Minibinder variants against a phage RecA-dependent nuclease

The target was a phage RecA-dependent nuclease from Xanthomonadaceae.

Target sequence: MGKPTKDEAARMDGIKHGPCIACHQRGIASWCPEVHHLLSGSRRIGHMATVGLCSWHHRAVIQWGCTGAEMRDHYGPSLNEGSKPFHAEFGSDAVLLGYQNELLKDLQ

Starting binder sequence: QLSPAERERYRAGRSVIVLARFIAFELEQSSEASATGNAEFSRPFRNELETLERKIERLERLLAQ

Structure prediction before any mutation:
């Protein structure tokens, strides 16, 4: 996977300035997420197959003295804890990509 | 060891603390967006702050018993 085109870079910039899509599905305010590249067969699909996930949903980062159980109860599962529970809660990669794409249309 | 009333007060206090920590995490995660002054950014925090206020009021009532 090479360097992003102008349109791909603009997409990822839009993602970085919008919400975490998993938090957004749960009605939780979490903005300026990390860019996560969706995979097919353990390889990145491309820069257009990207979604925004906060540090918990993307990498299971815990701050402020919370426990993992408290984080999971409030935010749902982290992708870093395993893809099966994450997708059961928030949807397939196709659902996640569609959700992200709709949010980007609304950013104007 | 705790009575039912003491357990209820403890859980109410824990609920306030945990929500406050979640709000702190969300603010730290969102710090770049808040610097841009995006008004849409602040509305979801208002919802959580209203929830926090309600939990504090409940805890205060339980402590007054």
């Amino acid at each position: 996977m090479g360097k992003p085109t102008k349109d791909e870079a603009a997409r990822m910039d839009g993602i970085k300035h919008g919400p975490c899509i998993a938090c957004h599905q749960r009605g939780i305010a979490s903005w300026c997420p990390e860019v996560h590249h969706l995979l097919s067969g353990s390889r990145r699909i491309g820069h257009m197959a990207t979604v925004g996930l906060c540090s918990w949903h993307h990498r299971a980062v815990i701050q402020w003295g919370c426990t993992g159980a408290e984080m999971r109860d409030h935010y749902g599962p982290s992708l870093n804890e395993g893809s099966k529970p994450f997708h059961a809660e928030f949807g397939s990669d196709a659902v996640l990509l569609g959700y992200q794409n709709e949010l980007l249309k609304d950013l104007q | 060891q705790l009575s039912p009333a003491e357990r209820e007060r403890y859980r109410a206090g824990r609920s306030v603390i945990v929500l406050a920590r979640f709000i702190a995490f969300e603010l730290e995660q969102s710090s770049e967006a808040s610097a841009t002054g995006n008004a849409e950014f602040s509305r979801p925090f208002r919802n959580e702050l209203e929830t926090l206020e309600r939990k504090i009021e409940r805890l205060e009532r339980l402590l007054a018993q």

None of these binders was made or assayed, so all structures and binding effects are predictions.

The first mutant carried F25V and E26W in binder helix 1, and its predicted affinity fell far below that of the starting design. Binder F25 had rested against target W56, M71 and Y75, while E26 had touched target I28 and A29 and hydrogen-bonded to target Y75. The mutant could not be placed reliably on the target. A smaller hydrophobic side chain at 25, a bulky ring replacing the carboxylate at 26, or both may have been responsible. The starting sequence remained the working design.

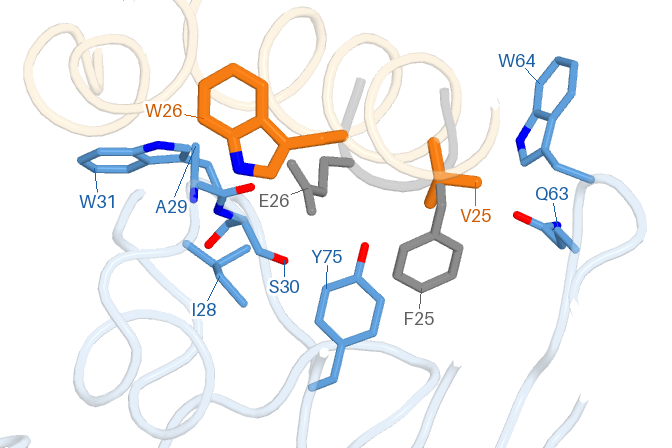
F25V and E26W laid onto the earlier pose near target I28, A29 and Y75, with old side chains gray, new ones orange and target residues blue. Each close-up shows one of several predicted models, with close polar atoms joined by dashes; some don't hold up in repeat predictions, and the text doesn't count them.

A33F, in helix 1, was predicted to be about neutral for binding. The alanine had touched target W31, whereas the phenylalanine lay against target H17 and C32. One contact seems to have been traded for others of similar worth, and the substitution was not kept.

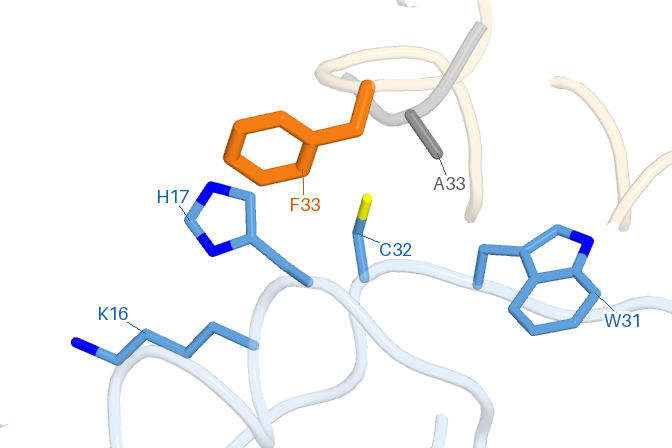
A33F with target H17, W31 and C32.

With R21S, F22S, F25T and E26N, the modelled interaction lost strength against the working design. Binder R21 had hydrogen-bonded to the backbone of target W64 and G65, and F22 had sat among target C66, E70, H74 and Y75. No dependable binding geometry emerged. Four small polar residues probably left this face of helix 1 with too little packing surface, though their effects could not be separated.

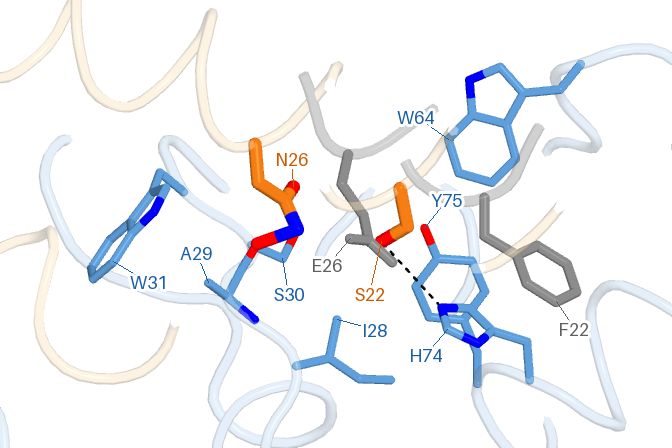
F22S and E26N with target I28, A29, H74 and Y75.

Predicted affinity was severely compromised by S30G. This helix 1 serine had lain against target W31 and hydrogen-bonded to its backbone, and the mutant's position on the target was uncertain. Glycine lacks the hydroxyl and tends to loosen helices, either of which may have mattered in this sequence background.

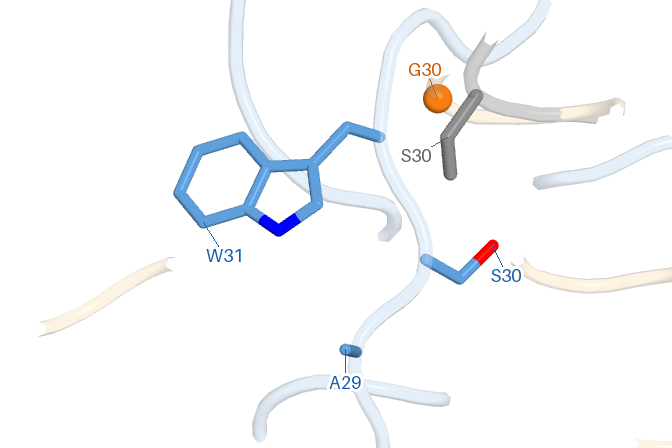
Binder substitution S30G with target A29, S30 and W31.

Swapping in T36E, in the binder's loop, gave a stronger predicted binder. Neither side chain held a lasting contact with the target. Elsewhere, R14 gained a hydrogen bond to the backbone of target G65, the R21 backbone gained one to target Q63, and F25 met that same glutamine, while A24 and E28 lost their contacts with target W64. The contacts did not directly explain the gain, which may have been indirect. This mutant became the working design.

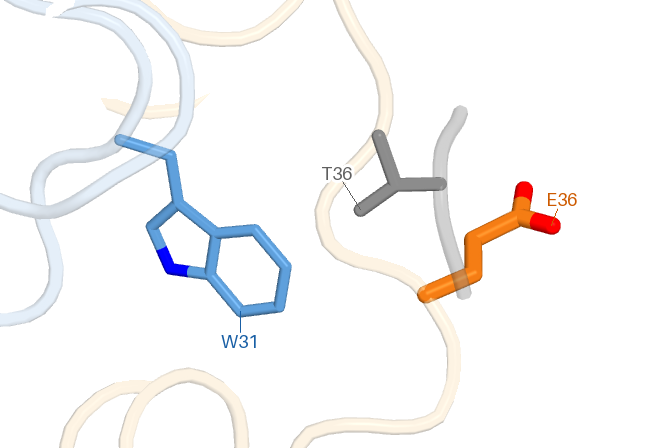
T36E near target W31, with the old binder laid onto the new pose.

Computed engagement of the target waned sharply with E26N and E48N. In the working design, E26 hydrogen-bonded to target Y75, and E48, in helix 2, to target H74. The mutant had no trustworthy placement. Asparagine is shorter than glutamate and uncharged, so it may have failed to sustain one or both bonds.

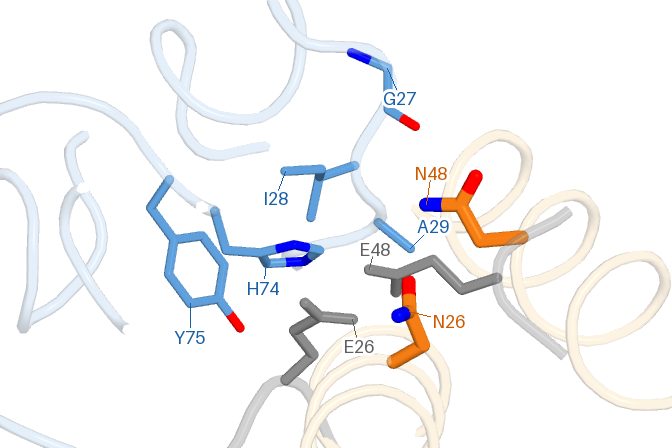
E26N and E48N laid onto the earlier pose beside target I28, H74 and Y75.

When the binder carried V18H and E48H, its expected affinity fell steeply. V18, in helix 1, had leaned on target E70, and E48 had bonded to target H74. The complex was too uncertain to assign new contacts. A polar ring may have fitted poorly in the valine's place, or histidine may have been a poor stand-in for the carboxylate.

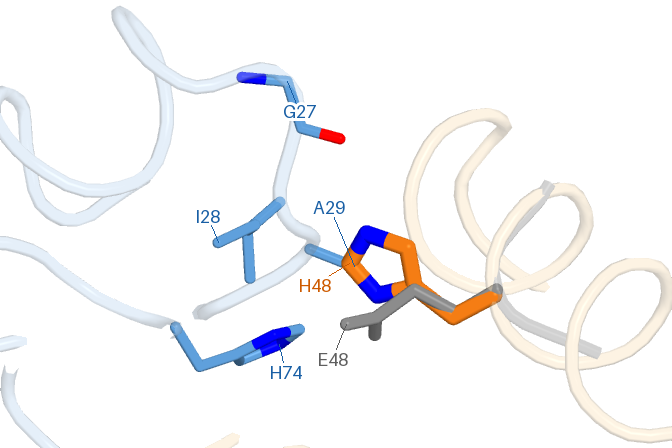
E48H laid onto the earlier pose beside target I28, A29 and H74.

The combination of R21Q, E28V, E36V and E48S was predicted to be strongly destabilizing for binding. R21 had stretched along target W64, G65 and C66, with hydrogen bonds to target Q63 and G65, but glutamine only grazed target W64 and C66. S48 lost the bond to target H74. Positions 28 and 36 had no persistent contacts before or after. Shorter side chains at 21 and 48 were plausible causes, although removing E36 could also have contributed.

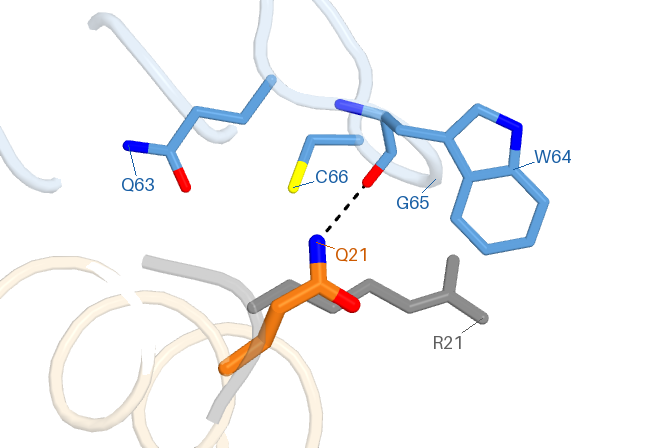
R21Q with target Q63, W64, G65 and C66.

The modelled interaction of the V18W, A24L, F41V and F45Y mutant was far weaker than that of the working design. V18 had contacted target E70, and A24 had only brushed target Q63. In helix 2, F41 and F45 had covered target W31 and A29, respectively. No reliable complex was obtained. Crowding at 18 and loss of aromatic packing at 41 were both possible, but neither was isolated.

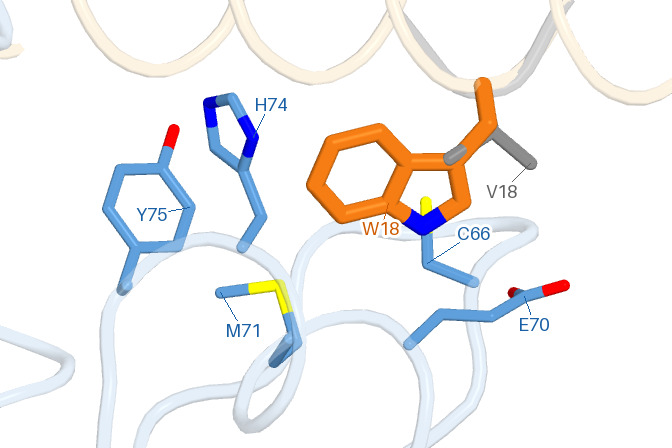
V18W laid onto the earlier pose near target C66, E70 and H74.

Expected affinity was heavily compromised by E26F and S30I. The original side chains had hydrogen-bonded to target Y75 and the backbone of target W31, respectively, and the mutant had no well-defined position. Neither replacement side chain can form such bonds, and their added bulk may also have interfered.

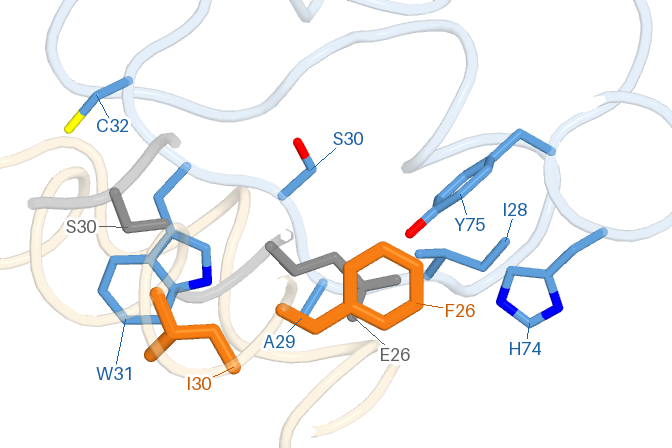
E26F and S30I laid onto the earlier pose near target I28, W31 and Y75.

With S30G, A35I, P44Q and F45A swapped in, the binder ended up stronger in the predictions. In helix 2, Q44 kept the proline's contacts with target I28 and A29 and added a hydrogen bond to target W31. G30 and A45 now only skimmed target W31 and A29, respectively, and loop position 35 still made no steady contact. E48 gained packing against target I28 and a bond to the backbone of target A29, and F22 reached target Q63. Against this, F22 lost its backbone bond to target Y75, F25 lost its packing there, and Q29 lost a bond to target S55.

Replacing a helical proline and trimming its large neighbour may have let helix 2 settle better, but no substitution could be credited alone. S30G, so costly by itself earlier, was tolerated in this company. All four entered the working design.

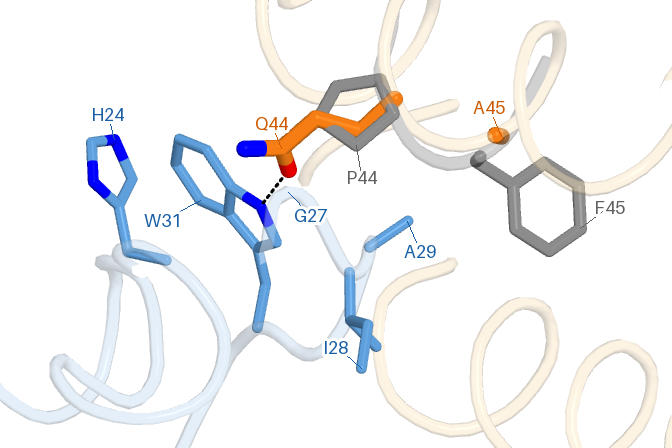
P44Q and F45A with target I28, A29 and W31.

Predicted engagement dropped greatly with E40F, in helix 2. The glutamate had hydrogen-bonded to target H24 and lain against both it and target W31. Phenylalanine kept only the packing with target H24. Q44 also lost its bond to target W31, although A33 gained a contact there. The polar bonds at this site appeared to be worth more than extra hydrophobic surface.

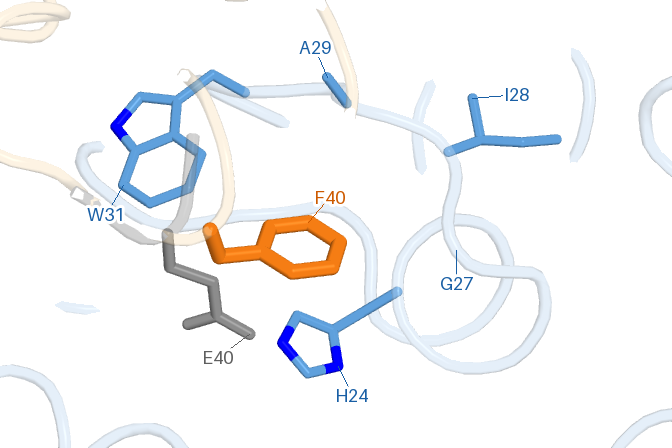
E40F with target H24 and W31.

With F22S alone, the binder's computed affinity fell a long way. The ring had nestled among target Q63, C66, E70, M71, H74 and Y75, whereas serine reached only target W64 and H74, hydrogen-bonding to the latter. Nearby contacts shifted, and E26 lost its bond to target Y75. A new hydrogen bond apparently could not make up for leaving this pocket unfilled.

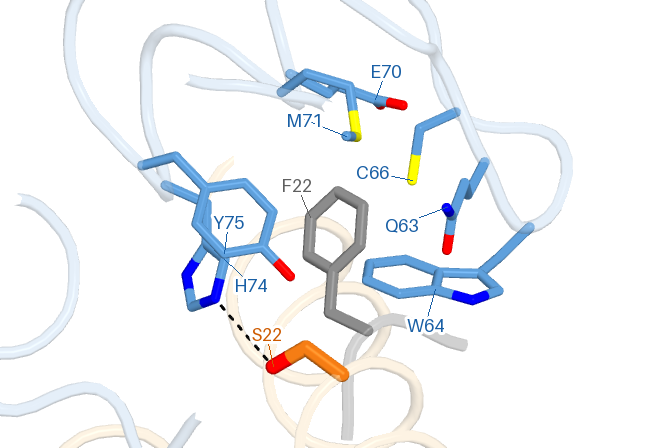
F22S with target W64, C66, M71, H74 and Y75.

F22L with Q29E, both in helix 1, was predicted to be stabilizing for binding. Leucine retained all of the ring's partners except target E70. Q29 had by then been hydrogen-bonding to target S30, while E29 made only glancing contact with target W31. A33 gained contact with target C32, and R21 lost contact with target C66. Leucine seemed large enough for the pocket, and both substitutions joined the working design.

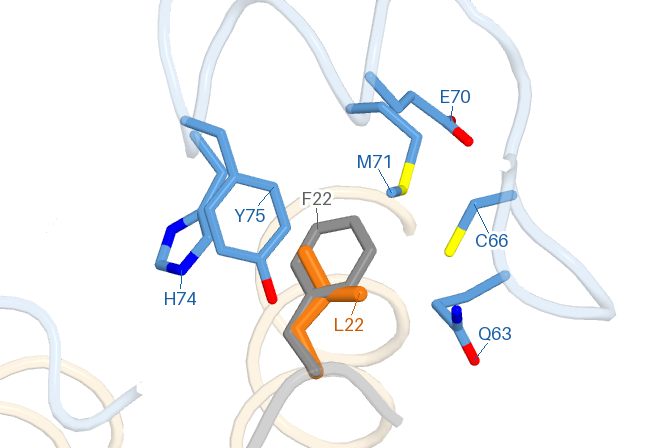
F22L with target Q63, C66, M71, H74 and Y75.

The modelled interaction of the E26Y mutant lost a great deal of strength against the working design. E26 had touched target A29 and hydrogen-bonded to both target H74 and Y75. The mutant could not be positioned with confidence. Here the substitution stood alone, suggesting that a large ring with one hydroxyl could not replace a carboxylate serving two partners.

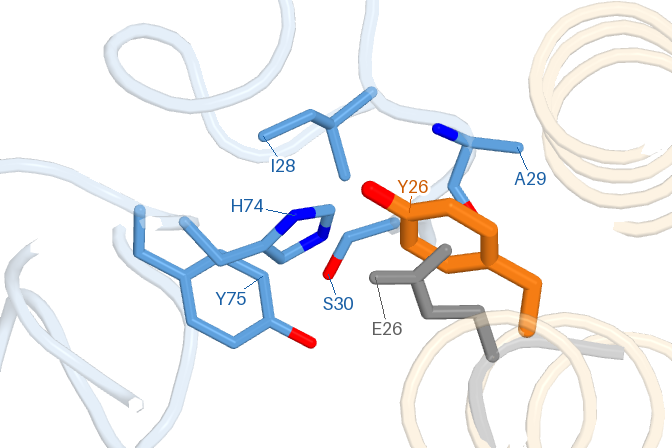
E26Y laid onto the earlier pose beside target A29, H74 and Y75.

Predicted affinity was compromised by the reversion L22F. Phenylalanine regained contact with target E70, but E26 lost its bond to target H74. Because E29 stayed in place, this comparison isolated a preference for leucine in this background, perhaps because the larger ring disturbed the neighbouring hydrogen bond. L22 was retained.

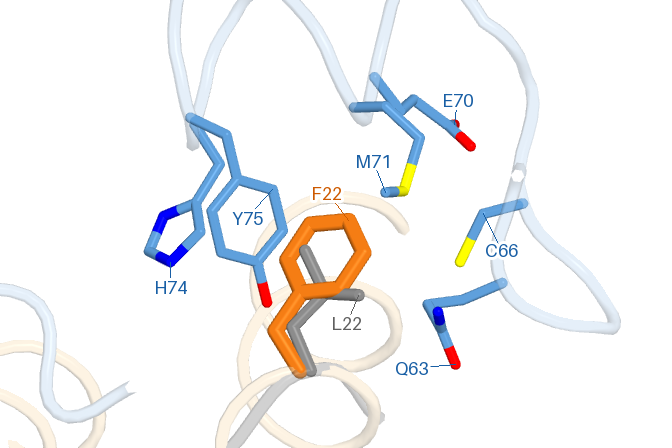
L22F with target E70, M71, H74 and Y75.

Swapping in R21D, A33P, I35S and N38S left a far weaker predicted binder. In the working design, R21 lay against target W64, A33 against target C32, and loop residues I35 and N38 against target W31. The mutant's binding geometry was unresolved. Shorter side chains may have given up packing against both tryptophans, and proline may have distorted helix 1.

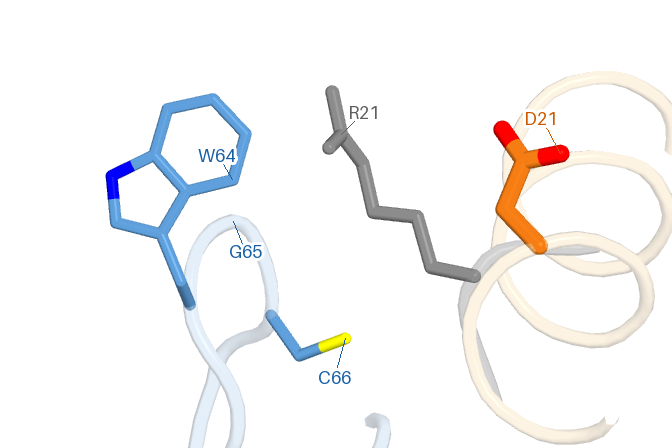
R21D laid onto the earlier pose near target W64, G65 and C66.

The best design overall carried F22L, Q29E, S30G, A35I, T36E, P44Q and F45A. It was predicted to bind far better than the starting design, and its interface was modelled with confidence.

Final binder sequence: QLSPAERERYRAGRSVIVLARLIAFELEEGSEASIEGNAEFSRQARNELETLERKIERLERLLAQ

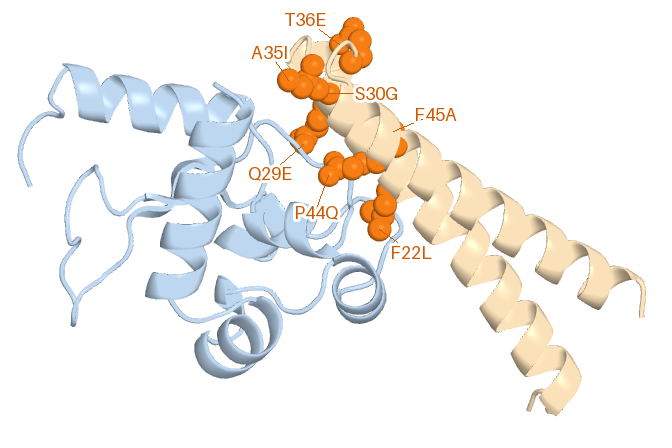
The whole final complex, with the target pale blue, the binder pale orange and side chains that differ from the start as orange spheres.

On helix 1, the predictions favored a hydrophobic residue at binder position 22, set among target Q63, C66, M71, H74 and Y75. Leucine did better than phenylalanine, and serine did far worse than phenylalanine. They also favored glutamate at 26, bonded to target H74 and Y75. Around this pair, R14 formed a salt bridge with target E70, V18 met target C66 and E70, R21 lay against target W64, and F25 touched target Q63. Support for these four was less direct, since R14 was never varied and the others changed only in combinations.

On helix 2, the predictions favored side chains that both packed and hydrogen-bonded: E40 with target H24, Q44 around target I28, A29 and W31, and E48 with target I28, A29 and H74. Only E40 was varied alone. Binder I35, N38 and F41 added packing around target W31, and E36 was preferred over threonine despite having no steady contact. The changes to avoid, by these predictions, were aromatic rings at 26 or 40 and a small polar residue at 22, along with, less certainly, shortening R21, shrinking F25 or replacing E48.